Changing a nanobody against a Phaeodactylibacter DUF4625 protein

The target is a DUF4625 domain-containing protein from Phaeodactylibacter: MKKWIWALPMASLFLSSCSSRDAQLDVEAPNIKIMSPAPNSLYPTGTALPVDVVFDENLGLHTYFIWLVSLEDNMPYLVDKQHLHTLNLEVSLDFSLDGMAPGPYELLVEADDHDNNKTKATVPVRIE

The starting nanobody, numbered sequentially along its chain: QVQLQESGGGLVQPGGSLRLSCIASGRTLDIYIIGWFRQVPGKERTFVSGIRWGGNGLYYVNSVKGRFTISRDRAKNTVYLQMNSLKPEDTAVYYCAAIDEVTYTKYWGQGTQVTVSS

Folding the sequences together gives this model.
Amino acid sequence: MKKWIWALPMASLFLSSCSSRDAQLDVEAPNIKIMSPAPNSLYPTGTALPVDVVFDENLGLHTYFIWLVSLEDNMPYLVDKQHLHTLNLEVSLDFSLDGMAPGPYELLVEADDHDNNKTKATVPVRIE
Amino acid sequence: QVQLQESGGGLVQPGGSLRLSCIASGRTLDIYIIGWFRQVPGKERTFVSGIRWGGNGLYYVNSVKGRFTISRDRAKNTVYLQMNSLKPEDTAVYYCAAIDEVTYTKYWGQGTQVTVSS
């Protein structure tokens, strides 16, 4: 049921359950832990952003993307993507901030498994 | 195309160490992650570790992190896997692999046997 952009199931949902119950999102979904950067950390333009991400997934990691997204204009900058077909993975790299405008950014990590289950994690960072 | 030749396998006792080497040749290695998969008989090859040739990316599965260290020597076009604190469950044929970061096509070496037993 989570493989497509599903418009909406119907009106009978309106009454009492609409706000609450997508909280059990990741019992069987890929676990993403962003070890670096730390939330709300500050990096000068022209330096490197250390990125360290752990994927812990018993269903098998299929594909992931790591983006750095400008929150001012929503421009995404690709940090890493891979198809590694593994149960789990740690990725460690330095991403160059050369040419990045100062401002608020978000590290966005997306992963899916072999059953098209998707998980996201984010960390706010600031470039100056 | 990239061509890969690995070496350094062998028999070692639990807790021991081995270093695998993989010499890569071809045009423009910068588009590859180069590293290692391993295969136990009757199972598929599984990713172990990789290093981005044209950058700083390091990749480890959790079961080897802290015990295995991947590195490269650009002057020798060689990737190394230092395997410490070896366990019997690390016994496998280890294949050097190059993964094209654009197409995700994998290129393989011939494999080298690592056996960890007392």

All structures here are computed, so every effect on binding is a prediction, not a measurement.

The first step pairs I33Y in CDR1 with I99L in CDR3, and is a large predicted loss for binding. In the starting design, Ile33 rests against the target's Gln82 and Ile99 just grazes its Leu84. The variant cannot be placed reliably on the target, so there are no new contacts to explain the loss. The starting design remains the parent, the best so far and the basis for the next step.

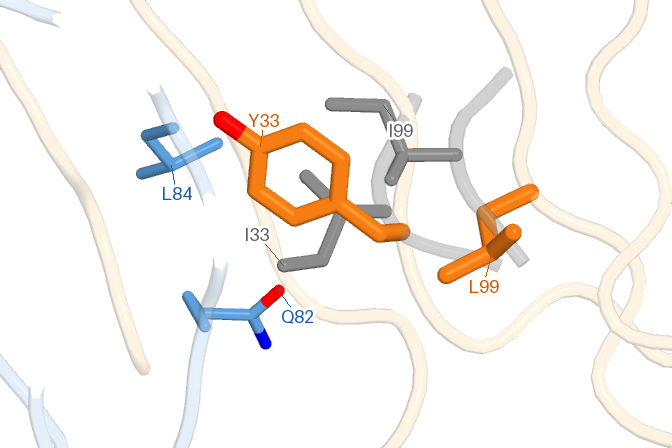
I33Y and I99L near target Gln82 and Leu84, with the variant laid onto the parent's pose, old side chains gray, new ones orange and target residues blue. Throughout, dashed lines are the polar contacts of just the one model drawn; the text follows the consensus of the predictions, so the two can differ.

In the variant with V102I and Y104D, both in CDR3, the predicted bond with the target is stronger than in the parent. Tyr104 lay against the target's Lys81, Gln82 and His83, whereas Asp104 only brushes Lys81 and His83. Ile102 just reaches Lys81, where valine had no stable contact, and the binder's Asn56 gains a hydrogen bond to target Asp94. An acid near Lys81 may be worth more than the lost ring contact, though the changes are not separated. Both are carried forward.

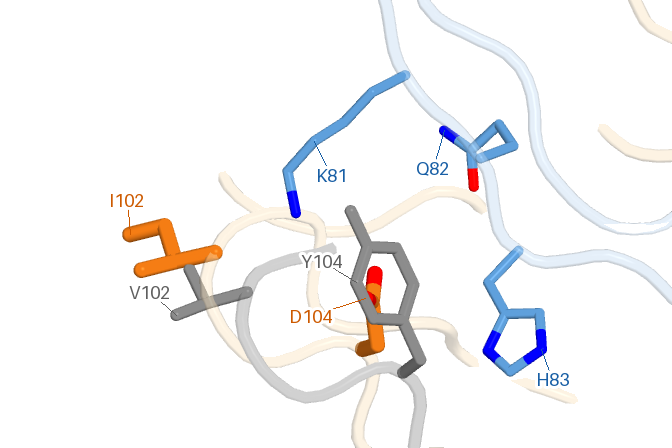
Y104D and V102I beside target Lys81, Gln82 and His83.

Engineered into this new parent, I33Q and the CDR2 change G57M loosen predicted binding. Gln33 hydrogen-bonds to target Gln82 where isoleucine simply packed, and Met57 leans on target Leu93, which glycine hardly reached. The binder's Arg52 gains a hydrogen bond to the backbone of target Lys81, but Asn56 loses one to Asp94. The contacts do not clearly explain the setback, and neither change is kept.

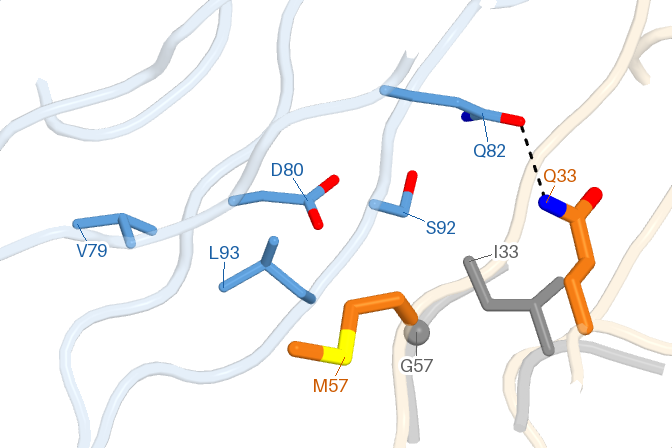
G57M and I33Q with target Val79, Asp80, Gln82, Ser92 and Leu93.

Together, I102M and D104E are predicted to be roughly binding-neutral. Met102 gives up isoleucine's slight touch on target Lys81, while the longer Glu104 reaches target His83, lying against it and forming a hydrogen bond. Position 104 keeps its negative charge, which may matter more than the exact reach of the side chain. The parent stays.

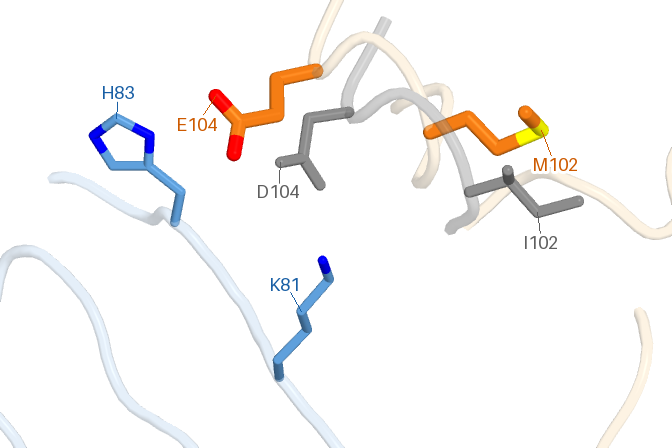
D104E and I102M beside target Lys81 and His83.

With N56H in CDR2 and the reversion I102V, the modelled bond is about as strong as in the parent, which is retained. Asn56 hydrogen-bonds to target Asp94, including its backbone, while His56 only sits against it. Val102 skims target Lys81 just as isoleucine does. Those hydrogen bonds therefore look dispensable here, and the indifference at 102 hints that Y104D drove the earlier gain.

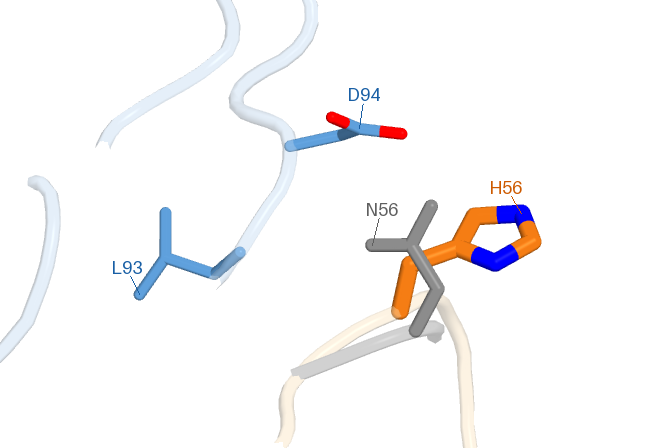
N56H beside target Leu93 and Asp94.

Introducing I99L and D104Q sharply weakens predicted binding. Ile99 lightly touches target Gln82 and Leu84, but leucine reaches only Gln82. Gln104 grazes Gln82 and His83 in place of Lys81 and His83, and carries no charge. Farther away, the binder's Asn56 and Asn62 lose hydrogen bonds to target Asp94 and Asn88. Removing the acid could be costly, but I99L has now appeared in two large losses, so its different branching may disturb the base of CDR3. Both are dropped.

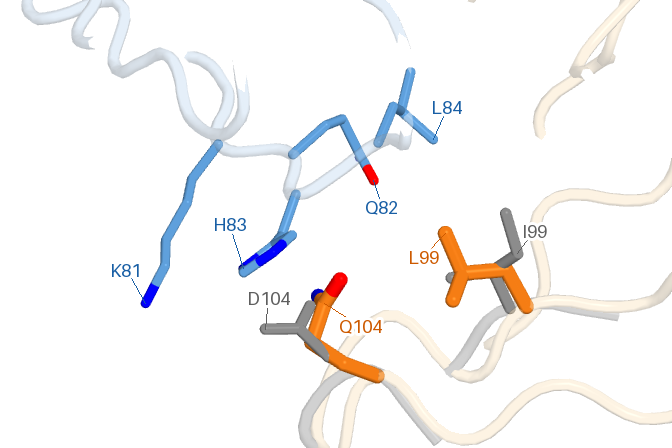
D104Q and I99L with target Lys81, Gln82, His83 and Leu84.

The CDR2 pair R52L and L58K is a large predicted loss. Arg52 forms a salt bridge with target Asp80, whereas Leu52 finds no lasting partner. Lys58 keeps Leu58's hydrogen bond to target Ser92, which runs between backbones and needs no particular side chain. Asn56 also loses a hydrogen bond to Asp94. The missing salt bridge is the likeliest cause, and the parent stands.

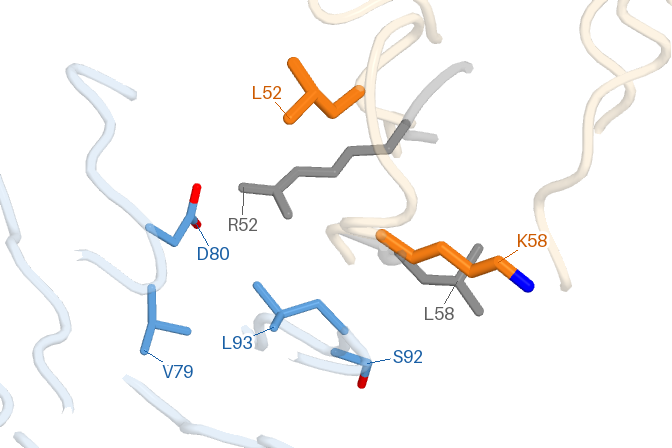
L58K and R52L with target Val79, Asp80, Ser92 and Leu93.

When R52L is combined with I99V, the predicted bond is far weaker than in the parent. Leu52 again cannot replace the salt bridge to target Asp80, and the shorter Val99 loses isoleucine's faint contacts with Gln82 and Leu84. A similar result with a different companion strengthens the case for Arg52, although I99V may add a cost of its own. Neither is adopted.

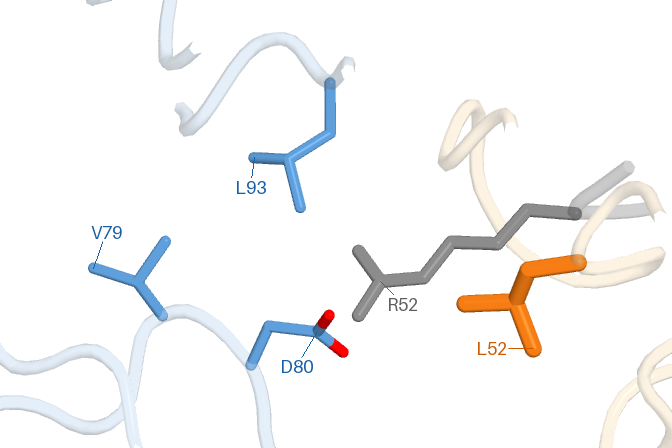
R52L with target Val79, Asp80 and Leu93.

Built into CDR2, L58I and Y59L greatly loosen predicted binding. In the parent, Leu58 pairs its backbone with target Ser92, while Tyr59 hydrogen-bonds to Asp80 and lies across Asp80, Gln82, Leu89 and Val91. The variant has no trustworthy binding position and is set aside. Leucine offers neither the tyrosine's hydroxyl nor its broad ring, so I suspect Y59L.

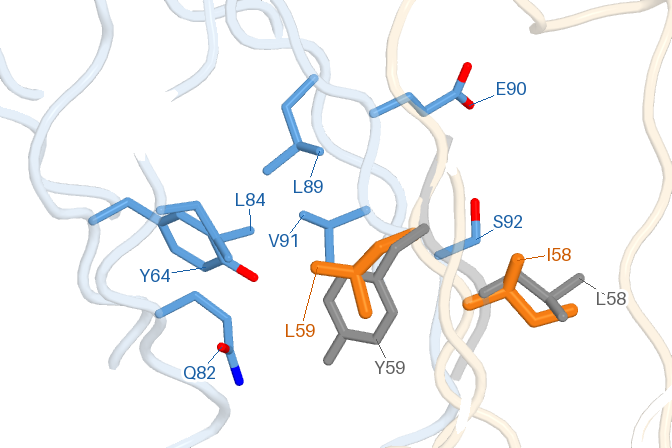
Y59L and L58I with target Tyr64, Gln82, Leu84, Leu89, Glu90, Val91 and Ser92.

Y32L with I33R, both in CDR1, is a predicted gain for binding. Neither tyrosine nor leucine at 32 engages the target consistently. Arg33 keeps isoleucine's packing against target Gln82 and adds a salt bridge to Asp80 and a hydrogen bond to the Lys81 backbone. The binder's Glu101 also no longer sits close to the like-charged Asp80. A long, positive side chain seems well suited here, apparently outweighing the loss of Asn56's hydrogen bond to Asp94 and Tyr59's contact with Leu89. Leu32 is not tested alone, and both changes enter the parent.

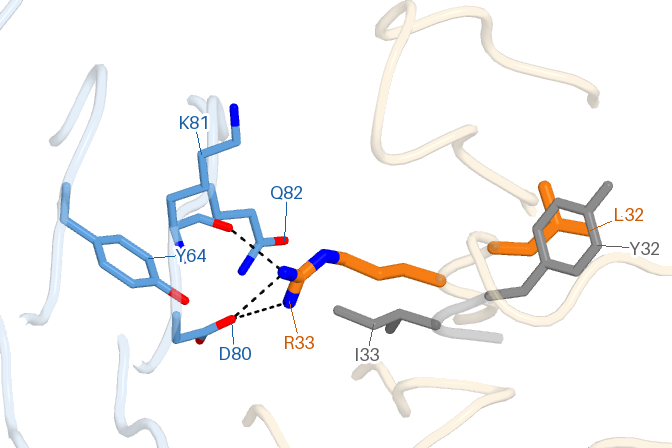
I33R and Y32L with target Tyr64, Asp80, Lys81 and Gln82.

In the variant with E101R and K106E, two charge reversals in CDR3, the modelled bond is stronger than in the parent. Arg101, like the glutamate, only grazes target Lys81, and position 106 has no regular contact before or after. Elsewhere, the framework's Phe37 settles against target Leu84 and Asn56 rearranges and adds to its hydrogen bonding with Asp94, while Asp104 lets go of His83. Replacing an acid in the neighbourhood of Asp80 may help at long range, but direct contacts at the changed positions do not explain the gain. Both are carried forward.

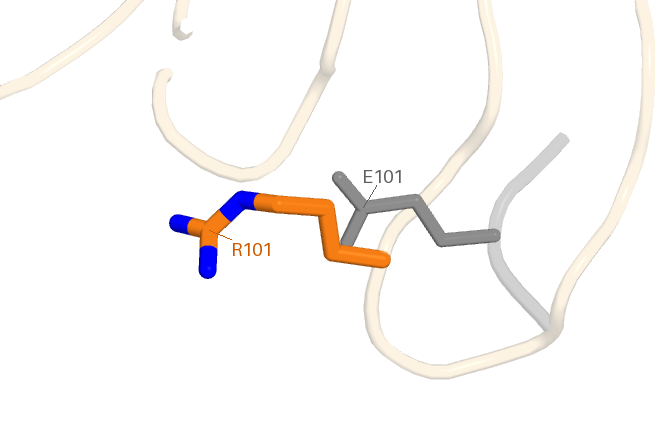
E101R, with no target residue close enough to be drawn.

Adding G57W and I102Q to that parent severely weakens predicted binding, and both are discarded. Gly57 lies just within reach of target Ser92 and Leu93, and Ile102 of Lys81, but the variant yields no dependable pose. Position 102 has accepted other side chains, albeit nonpolar ones, so suspicion falls mainly on replacing glycine with a bulky indole.

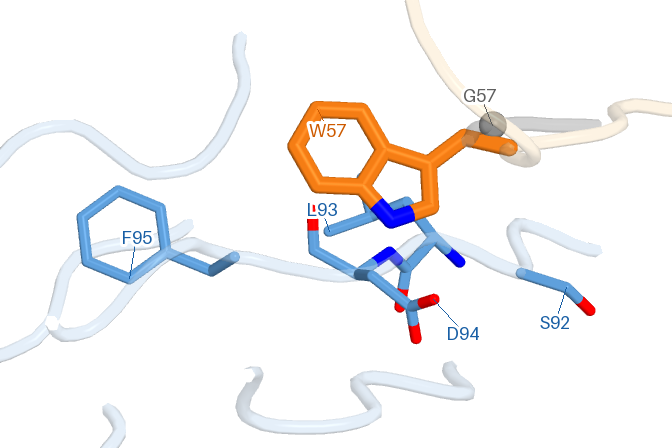
G57W near target Ser92, Leu93, Asp94 and Phe95, with the variant laid onto the parent's pose.

L58T with Y59W is a large predicted loss for binding. Thr58 preserves the backbone bond to target Ser92. Trp59 still covers Val91 and picks up Leu89, but hydrogen-bonds to target Tyr64 instead of Asp80, and the binder shifts. Its Asn62 makes new hydrogen bonds to target Phe55 and Asn88, while Phe37 leaves Leu84 and Arg52 loses a hydrogen bond to the Val79 backbone. Being aromatic is apparently not enough at 59. The parent is unchanged.

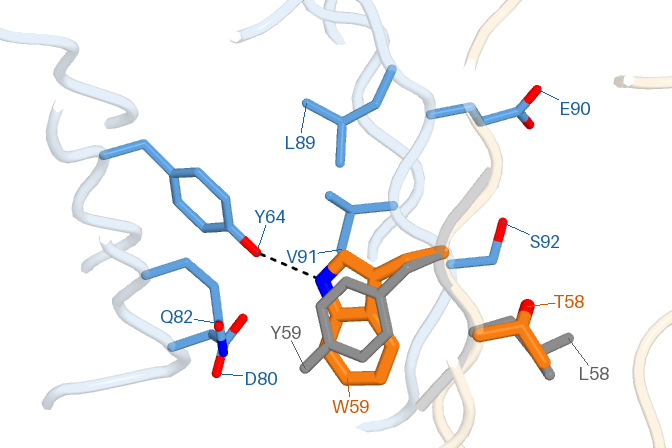
Y59W and L58T with target Tyr64, Asp80, Gln82, Leu89, Glu90, Val91 and Ser92, the old binder laid onto the new pose.

With G57D and D104P, the expected bond is far weaker than in the parent, which again stays. By now Asp104 forms a salt bridge with target Lys81; proline cannot, and it also constrains the loop. Asp57 puts a charge where glycine skirted target Ser92 and Leu93, on a surface that already carries Asp80 and Asp94. Either could be responsible, and the variant's placement is too uncertain to decide.

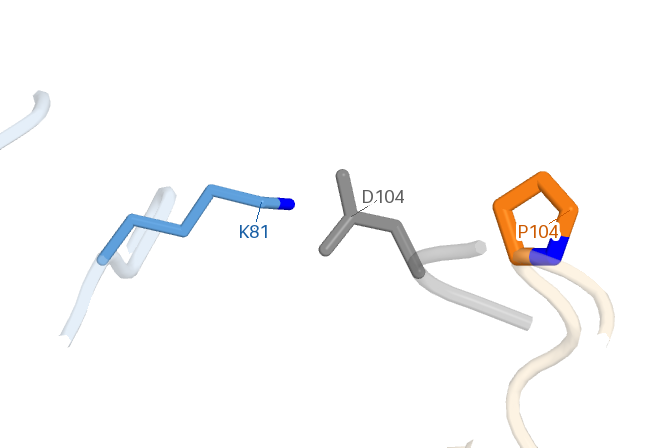
D104P near target Lys81, with the variant laid onto the parent's pose.

Engineered together, R52L and N56L loosen predicted binding and are not kept. Leu52 loses the salt bridge to target Asp80 and the hydrogen bond to the Val79 backbone, merely brushing Leu93. Leu56 retains packing and backbone pairing with Asp94, but loses asparagine's additional hydrogen bond. Notably, the binder's Arg101 takes over both of Arg52's interactions. That, along with Arg33, may be why this loss is milder than the earlier ones involving R52L.

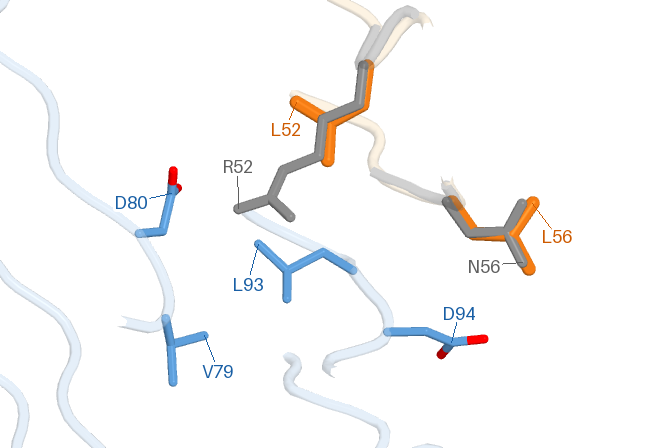
N56L and R52L with target Val79, Asp80, Leu93 and Asp94.

G57Y with L58F is a predicted loss for binding. Tyr57 presses against target Asp80 and Leu93, far more contact than glycine made, and Phe58 keeps the backbone bond to Ser92. However, the binder shifts, costing Arg52 its hydrogen bond to the Val79 backbone and Asp104 its salt bridge with Lys81. The new ring at 57 seems to be accommodated at the expense of contacts elsewhere, so the parent stays.

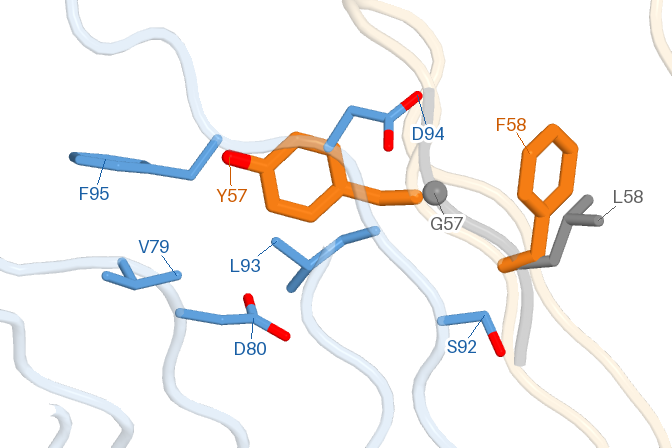
G57Y and L58F with target Val79, Asp80, Ser92, Leu93, Asp94 and Phe95.

The best design overall carries Y32L, I33R, E101R, V102I, Y104D and K106E. It is predicted to bind far better than the start, through a confidently modelled interface.

Its sequence is: QVQLQESGGGLVQPGGSLRLSCIASGRTLDILRIGWFRQVPGKERTFVSGIRWGGNGLYYVNSVKGRFTISRDRAKNTVYLQMNSLKPEDTAVYYCAAIDRITDTEYWGQGTQVTVSS

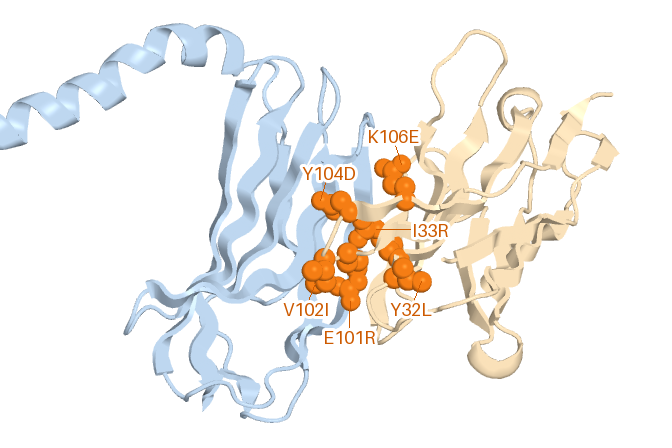
The final complex, with the target pale blue, the binder pale orange and side chains that differ from the start as orange spheres.

The predictions favor a binder that surrounds target Asp80 with arginines at 33 and 52 and a tyrosine at 59, whose ring also covers Val91. They favor an acid at 104, near target Lys81, and arginine over glutamate at 101, at least alongside Glu106. Throughout the productive steps, the binder also runs along a target strand, its Asn56, Leu58, Tyr60 and Asn62 making backbone-mediated hydrogen bonds to Asp94, Ser92, Glu90 and Asn88 in the final model. The framework adds a salt bridge from Lys65 to target Glu90, and Phe37 and Phe47 cover the hydrophobic Leu84, with Phe47 also reaching Leu89; these framework positions were never varied.

Positions 56 and 102 appear to allow some latitude. The models argue against removing Arg52, replacing Tyr59, neutralizing 104, altering Ile99 or giving Gly57 a side chain. Every such variant is predicted to bind more weakly, though each carried a second change, so these warnings remain inferences.